Designing a minibinder against a Brevundimonas BamE domain protein

The surface this binder covers is made mostly of beta strands, where small serine, threonine and alanine side chains lie among larger nonpolar ones, with loops at the margins. It belongs to the target, an outer membrane protein assembly factor BamE domain-containing protein from Brevundimonas. The binder is a helical protein of 80 residues that meets the strands chiefly with its second and third helices.

Target sequence: MIRLTSAAFAAALVLSGCASIGTNYNPAVLAQLTPGMTEAEVIARMGTPNSRTVLHDGTTSLMWLHSSATAFGTGGAKSAAILLDRDGRFVRVITTTETKLN

Starting binder sequence: QLEIDFEEFDEDDEEDFEEFFEELEKEFEDTSNSMVRLFTKMLRLLRKSKGNKAAAKFAQIALKNAYQQFKAIQKELRDQ

All structures and binding changes described here are computational predictions, not experimental observations. Each candidate is made from the running best and compared with it, beginning with the starting design. Mutations always refer to the binder.

What happens to binding in the M42I candidate?

Result: It is predicted to stay put. Met42, on the binder's second helix, only grazes the target's Ile21, and isoleucine does the same. Elsewhere, binder Ser34 gains hydrogen bonds to target Ser51 and the Arg52 backbone, while binder Phe28 loses contact with target Thr53. Exchanging nonpolar side chains at so marginal a contact seems to matter little, and Met42 stays.

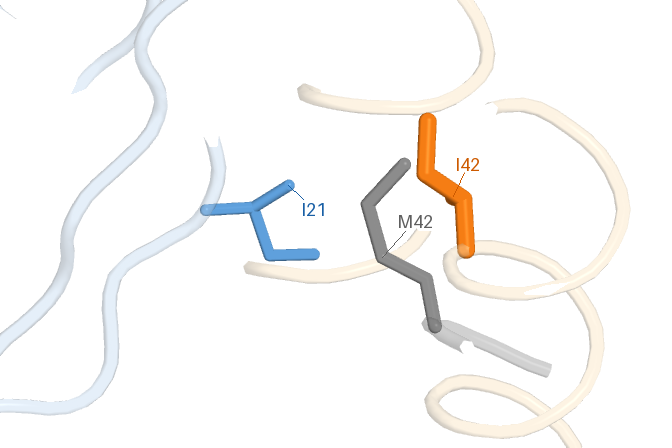
M42I beside target Ile21, with the old side chain in gray, the new one in orange and the target in blue. The close-ups each come from a single predicted structure, whose polar contacts are dashed; some don't hold up in repeat predictions, and the text doesn't count them.

Would the I73L candidate be preferred over the running best for engaging the target?

Result: No; neither is predicted to bind better. On the binder's third helix, Ile73 rests against target Ala81, whereas leucine leans toward target Ile94. The two isomers offer the same nonpolar bulk, so one contact plausibly substitutes for the other. Ile73 is retained.

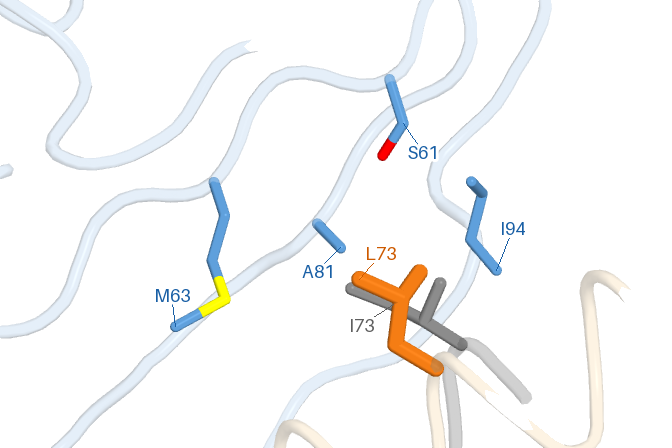
I73L with target Ser61, Met63, Ala81 and Ile94.

Is binding gained or reduced with A54Q/F58W?

Result: Neither; predicted binding is about the same. Both positions are on the third helix. Binder Ala54 lies against target Ala71, while glutamine only skims Thr70 and Ala71. Tryptophan keeps the contacts of binder Phe58 with target Ala19, Ser20, Ile21, Ser67 and Ser68, reaches Ala69 and forms a hydrogen bond to Ser67. Binder Ile61, meanwhile, loses target Ala77. The mutations could each be neutral or could offset one another, and neither is carried forward.

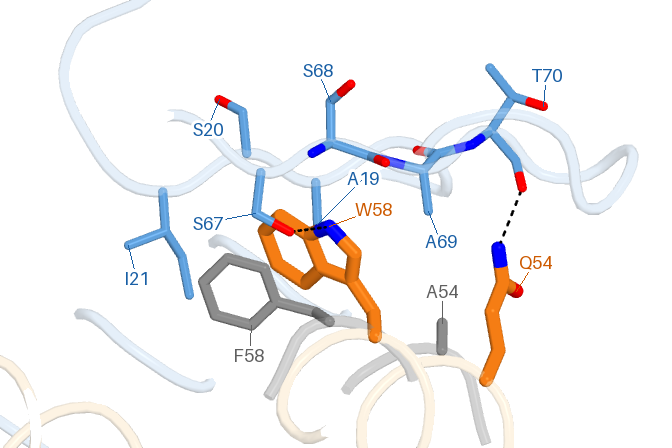
A54Q/F58W with target Ala19 to Ile21 and Ser67 to Thr70.

Is it true that A55G would leave binding to the target unaffected?

Result: Yes, it is essentially unaffected in the model. Neither alanine nor glycine makes a lasting target contact from this third-helix position. Glycine generally makes a helix less stable, but no such cost shows in this outcome. The starting design remains the running best.

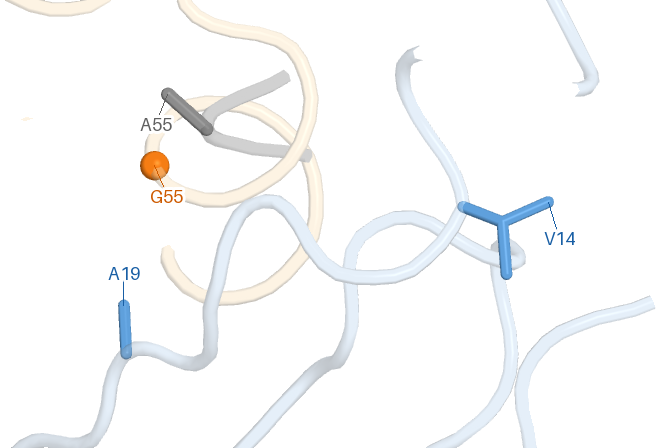
A55G with target Val14 and Ala19.

Does I61M improve binding, or is it a liability?

Result: It is a predicted liability. Ile61, on the binder's third helix, nestles among target Gly76, Ala77, Thr99 and Leu101. With methionine, the binder cannot be placed reliably on the target, so there are no trustworthy new contacts to compare. A longer, unbranched side chain may fit this spot poorly, though that is only an inference. Ile61 stays.

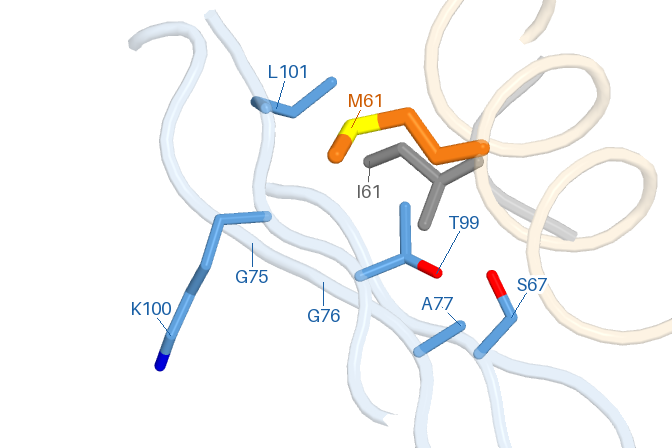
I61M laid onto the earlier design's pose, with target residues including Gly76, Ala77, Thr99 and Leu101.

What happens to binding in the L77D candidate?

Result: It is predicted to go up. Leu77, near the end of the binder's third helix, contacts target Leu55. Aspartate keeps that contact and also meets the target's loop residue His56, forming hydrogen bonds to both its backbone and its side chain. Leucine's side chain can make no such bonds, which probably explains the advantage of a polar group here.

Other contacts shift too. Binder Gln69 gains a hydrogen bond to the target's Ala81 backbone, and binder Asn65 trades bonds to the backbones of target Ala77 and Thr97 for one to the Thr97 side chain. Target Thr53 gains contact with binder Ile73 and loses it with Phe28. L77D is carried forward.

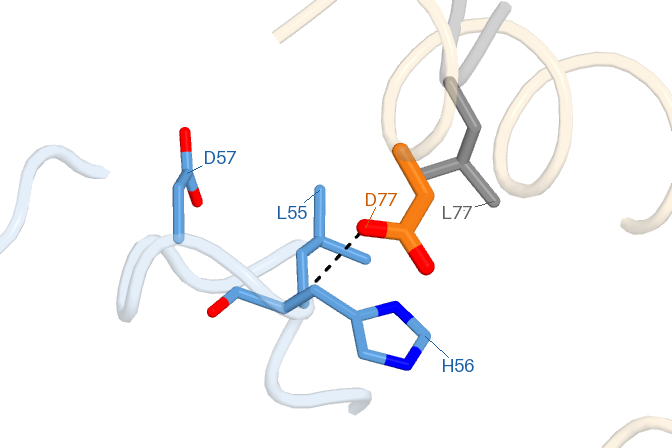
L77D with target Leu55, His56 and Asp57.

Would the Q69R candidate be preferred over the running best for engaging the target?

Result: No, the running best is predicted to bind better. Gln69, midway along the binder's third helix, lies against target Met63, Ser79 and Ala80 and forms hydrogen bonds to Ser79 and the Ala81 backbone. The arginine candidate yields no dependable bound arrangement. Glutamine's neutral amide can both donate and accept hydrogen bonds, and the longer, positively charged arginine probably cannot reproduce its fit. Gln69 is kept.

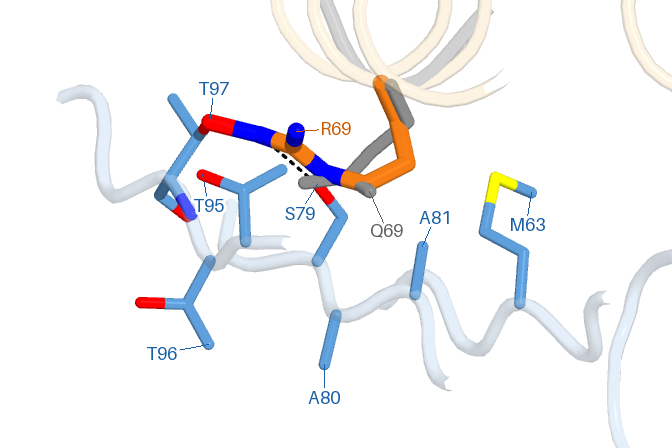
Q69R with target Met63, Ser79 to Ala81 and Thr95 to Thr97.

Is binding gained or reduced with K41Y?

Result: Neither; it is computed to be about unchanged. Lys41, on the binder's second helix, has no persistent partner on the target, while tyrosine brings its ring against target Ile21. The pairing is chemically reasonable, but an added contact need not bring a net benefit. Lys41 stays.

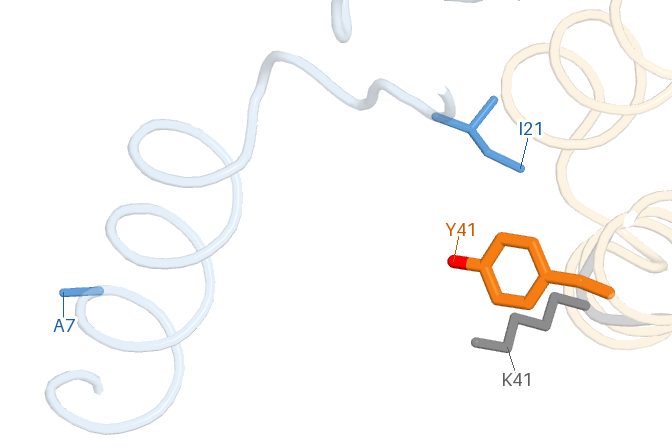
K41Y with target Ala7 and Ile21.

Is it true that T31S/N65H would leave binding to the target unaffected?

Result: No, binding is expected to rise. At binder position 31, on the second helix, neither threonine nor serine holds a steady contact here. On the third helix, Asn65 touches target Ala77 and forms hydrogen bonds to Ser79, Thr97 and Thr99. Histidine keeps the bonds to Ser79 and Thr99 and spreads across target Leu65, Ala77, Lys78, Ser79, Thr97, Glu98 and Thr99, although binder Gln68 draws away from Thr97.

A flat ring with polar nitrogens plausibly suits these hydroxyl-bearing strands, since it covers surface while still making hydrogen bonds. Neither mutation is tested alone, however, so the gain belongs to the pair. Both join L77D in the running best.

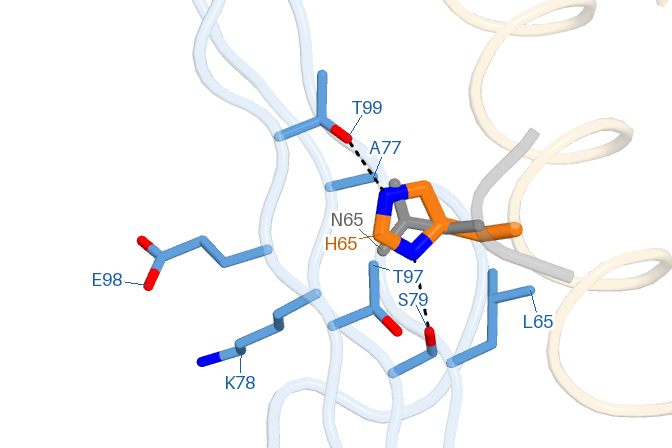
N65H with target Leu65, Ala77 to Ser79 and Thr97 to Thr99.

Does F58Y improve binding, or is it a liability?

Result: Neither; it is predicted to be neutral. Both rings cover target Ala19 to Ile21 and Ser67 to Ala69 from the third helix. Tyrosine's hydroxyl adds hydrogen bonds to the backbones of target Ser20 and Ile21, but these may only repay the cost of taking the polar groups out of water. The mutation is not adopted.

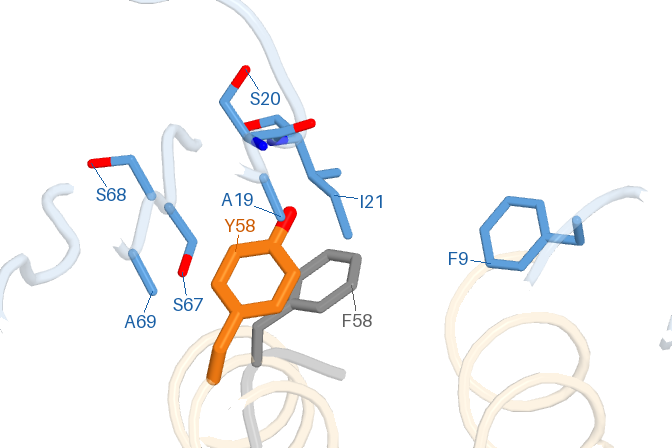
F58Y with target Phe9, Ala19 to Ile21 and Ser67 to Ala69.

What happens to binding in the Q68M candidate?

Result: The model suggests it stays put. Gln68, on the binder's third helix, now only brushes target Thr97, and methionine settles against it more fully. Threonine's methyl group can accommodate a nonpolar neighbour, but this small patch seems to offer little reward. Gln68 remains.

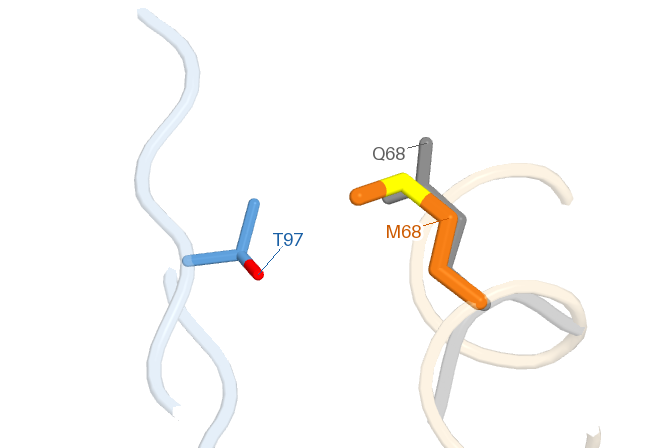
Q68M with target Thr97.

Would the I61L candidate be preferred over the running best for engaging the target?

Result: No; their predicted binding is similar. In the running best, binder Ile61 contacts target Thr99 and Leu101. Leucine keeps both and adds Gly76, while binder Leu45 closes on target Ile21. Taken with the methionine result, this suggests that the site accepts either branched side chain more readily than a long, flexible one. Ile61 is retained.

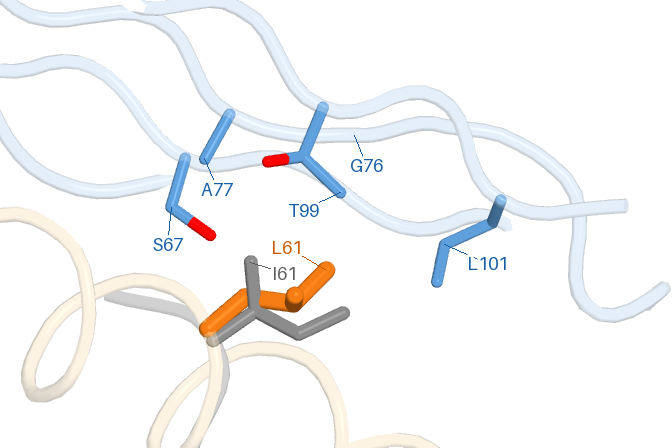
I61L with target Ser67, Gly76, Ala77, Thr99 and Leu101.

Is binding gained or reduced with I73S?

Result: Predicted binding is greatly reduced. Binder Ile73 now fills the space among target Thr53, Ser61, Met63 and Ala81, whereas serine makes only glancing contact with Thr53, Leu55 and Ser61. Binder Gln80 also loses its hydrogen bond to target Thr59, and a new contact between binder Glu76 and target Leu55 does not compensate. Since leucine is tolerated in the earlier comparison, the likely requirement is nonpolar bulk, which serine lacks. Ile73 stays.

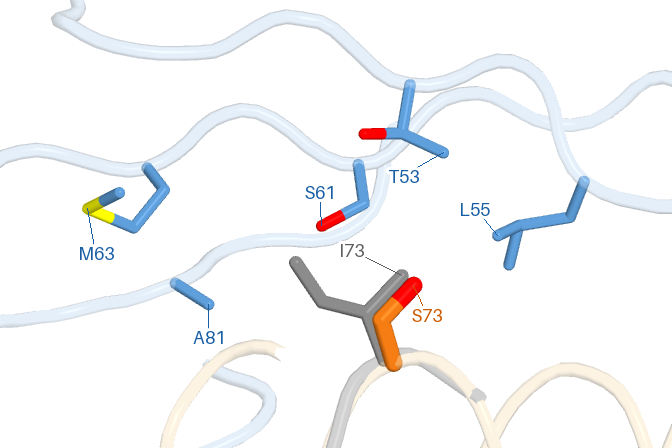
I73S with target Thr53, Leu55, Ser61, Met63 and Ala81.

Is it true that L45I would leave binding to the target unaffected?

Result: Yes, computed binding is essentially unaffected. Leu45, on the binder's second helix, is only just within reach of target Ile21, and so is isoleucine. Moving the branch point of the side chain does little to this loose contact, and the running best is unchanged.

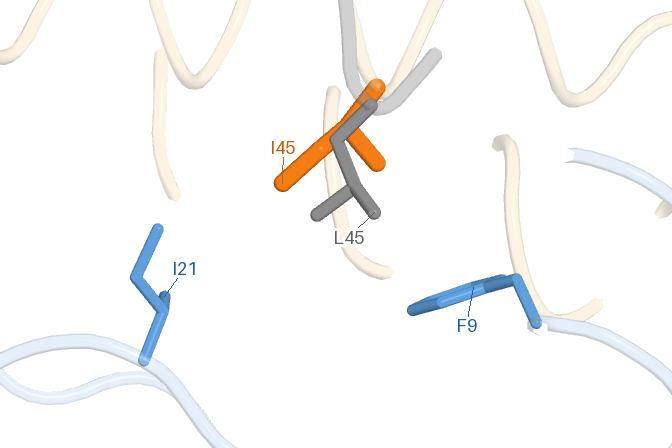
L45I with target Phe9 and Ile21.

Does F58A improve binding, or is it a liability?

Result: It improves predicted binding. The ring of binder Phe58 spans target Ala19 to Ile21 and Ser67 to Ala69. Alanine still touches Ala19, Ile21 and Ser68, and its backbone forms a hydrogen bond to Ser67. Around it, binder Leu45 now meets target Ile21, binder Ala54 meets target Thr70, and binder Lys57 meets target Ala69.

A small side chain may let the helices settle closer to the target. That reading also fits the tyrosine and tryptophan candidates, which keep a bulky ring and gain nothing overall. F58A enters the running best.

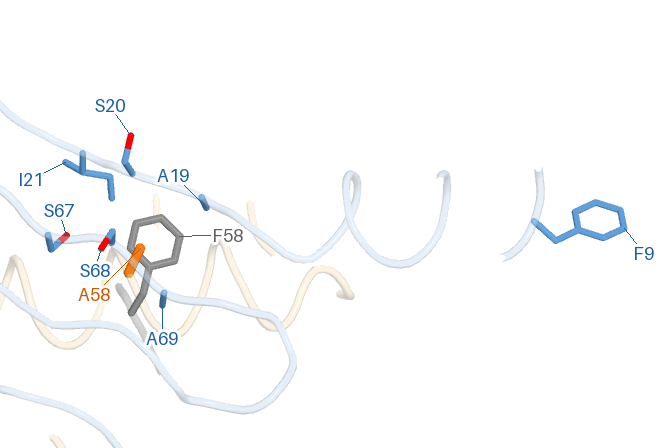
F58A with target Phe9, Ala19 to Ile21 and Ser67 to Ala69.

What happens to binding in the K57D candidate?

Result: It is expected to stay about level. The long side chain of Lys57, on the binder's third helix, lies along target Ala69 and Leu101, while the shorter aspartate scarcely reaches Ala69, Gly73 and Leu101. The backbone of binder Asp77 also loses a hydrogen bond to target His56. The uncharged target neighbours may explain why reversing the charge is tolerated, but the contacts do not explain why these losses cost so little. Lys57 is kept.

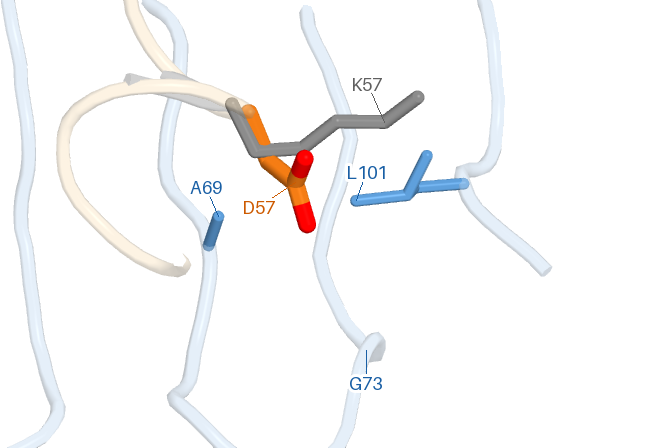
K57D with target Ala69, Gly73 and Leu101.

Would the D77N candidate be preferred over the running best for engaging the target?

Result: Yes, it is predicted to bind far better. Like aspartate, asparagine at the end of the third helix contacts target Leu55 and His56 and forms hydrogen bonds to the backbone and side chain of His56, though the bond from its own backbone is lost. Farther away, binder Ser31 gains contact with target Val54 and a hydrogen bond to its backbone, and binder Met35 meets target Thr53.

The local contacts alone do not account for so large a gain. A neutral amide may keep the polar bonding that leucine lacks while costing less than a carboxylate to remove from water. D77N is carried forward.

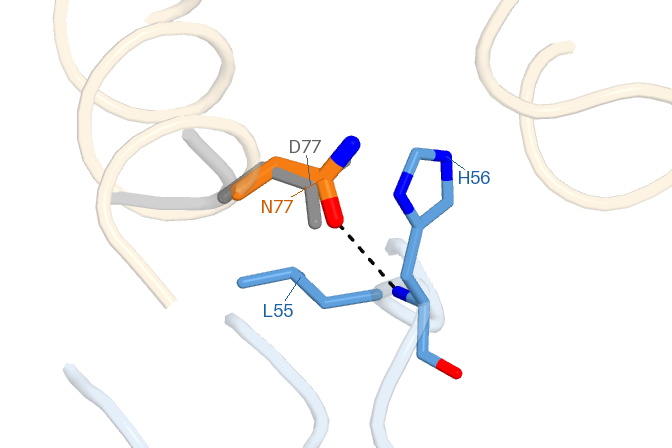
D77N with target Leu55 and His56.

This candidate is the best design overall, differing from the start by T31S/F58A/N65H/L77N. It is predicted to bind far better than the starting design, and its interface is modelled with confidence.

Final binder sequence: QLEIDFEEFDEDDEEDFEEFFEELEKEFEDSSNSMVRLFTKMLRLLRKSKGNKAAAKAAQIALKHAYQQFKAIQKENRDQ

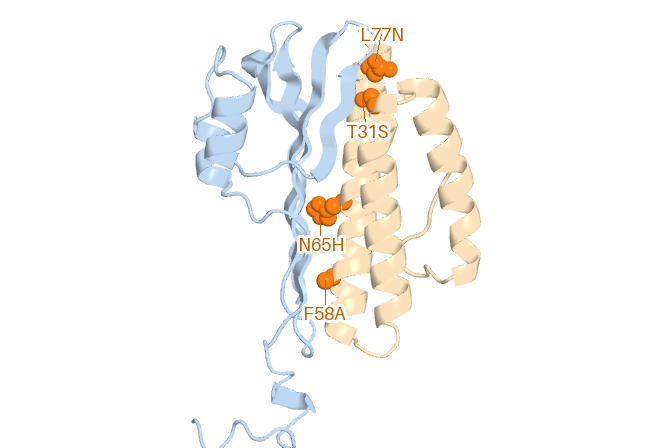
The whole final complex, with the target in pale blue, the binder in pale orange and the side chains that differ from the start as orange spheres.

For this target, the predictions favor a binder whose third helix carries most of the interface. They favor branched nonpolar side chains at binder position 61, beside target Gly76 and Leu101, and at position 73, over target Thr53, Ser61 and Ala81. Between them, glutamine at 69 supplies hydrogen bonds to target Ser79, Thr97 and the Ala81 backbone. Histidine at 65 covers the strands around target Ser79 and Thr99 and is favored together with serine at 31. Toward the ends of the helix, small alanine is preferred at 58, and a short polar side chain, best of all neutral asparagine, at 77 beside target His56.

The predictions argue against methionine at 61, arginine at 69 and especially serine at 73, and against keeping an aromatic ring at 58. The mutations tried at binder positions 41, 42, 45, 55, 57 and 68 make little predicted difference, so extra contacts at the margins appear to count for less than the right size and polarity along the central face of the third helix.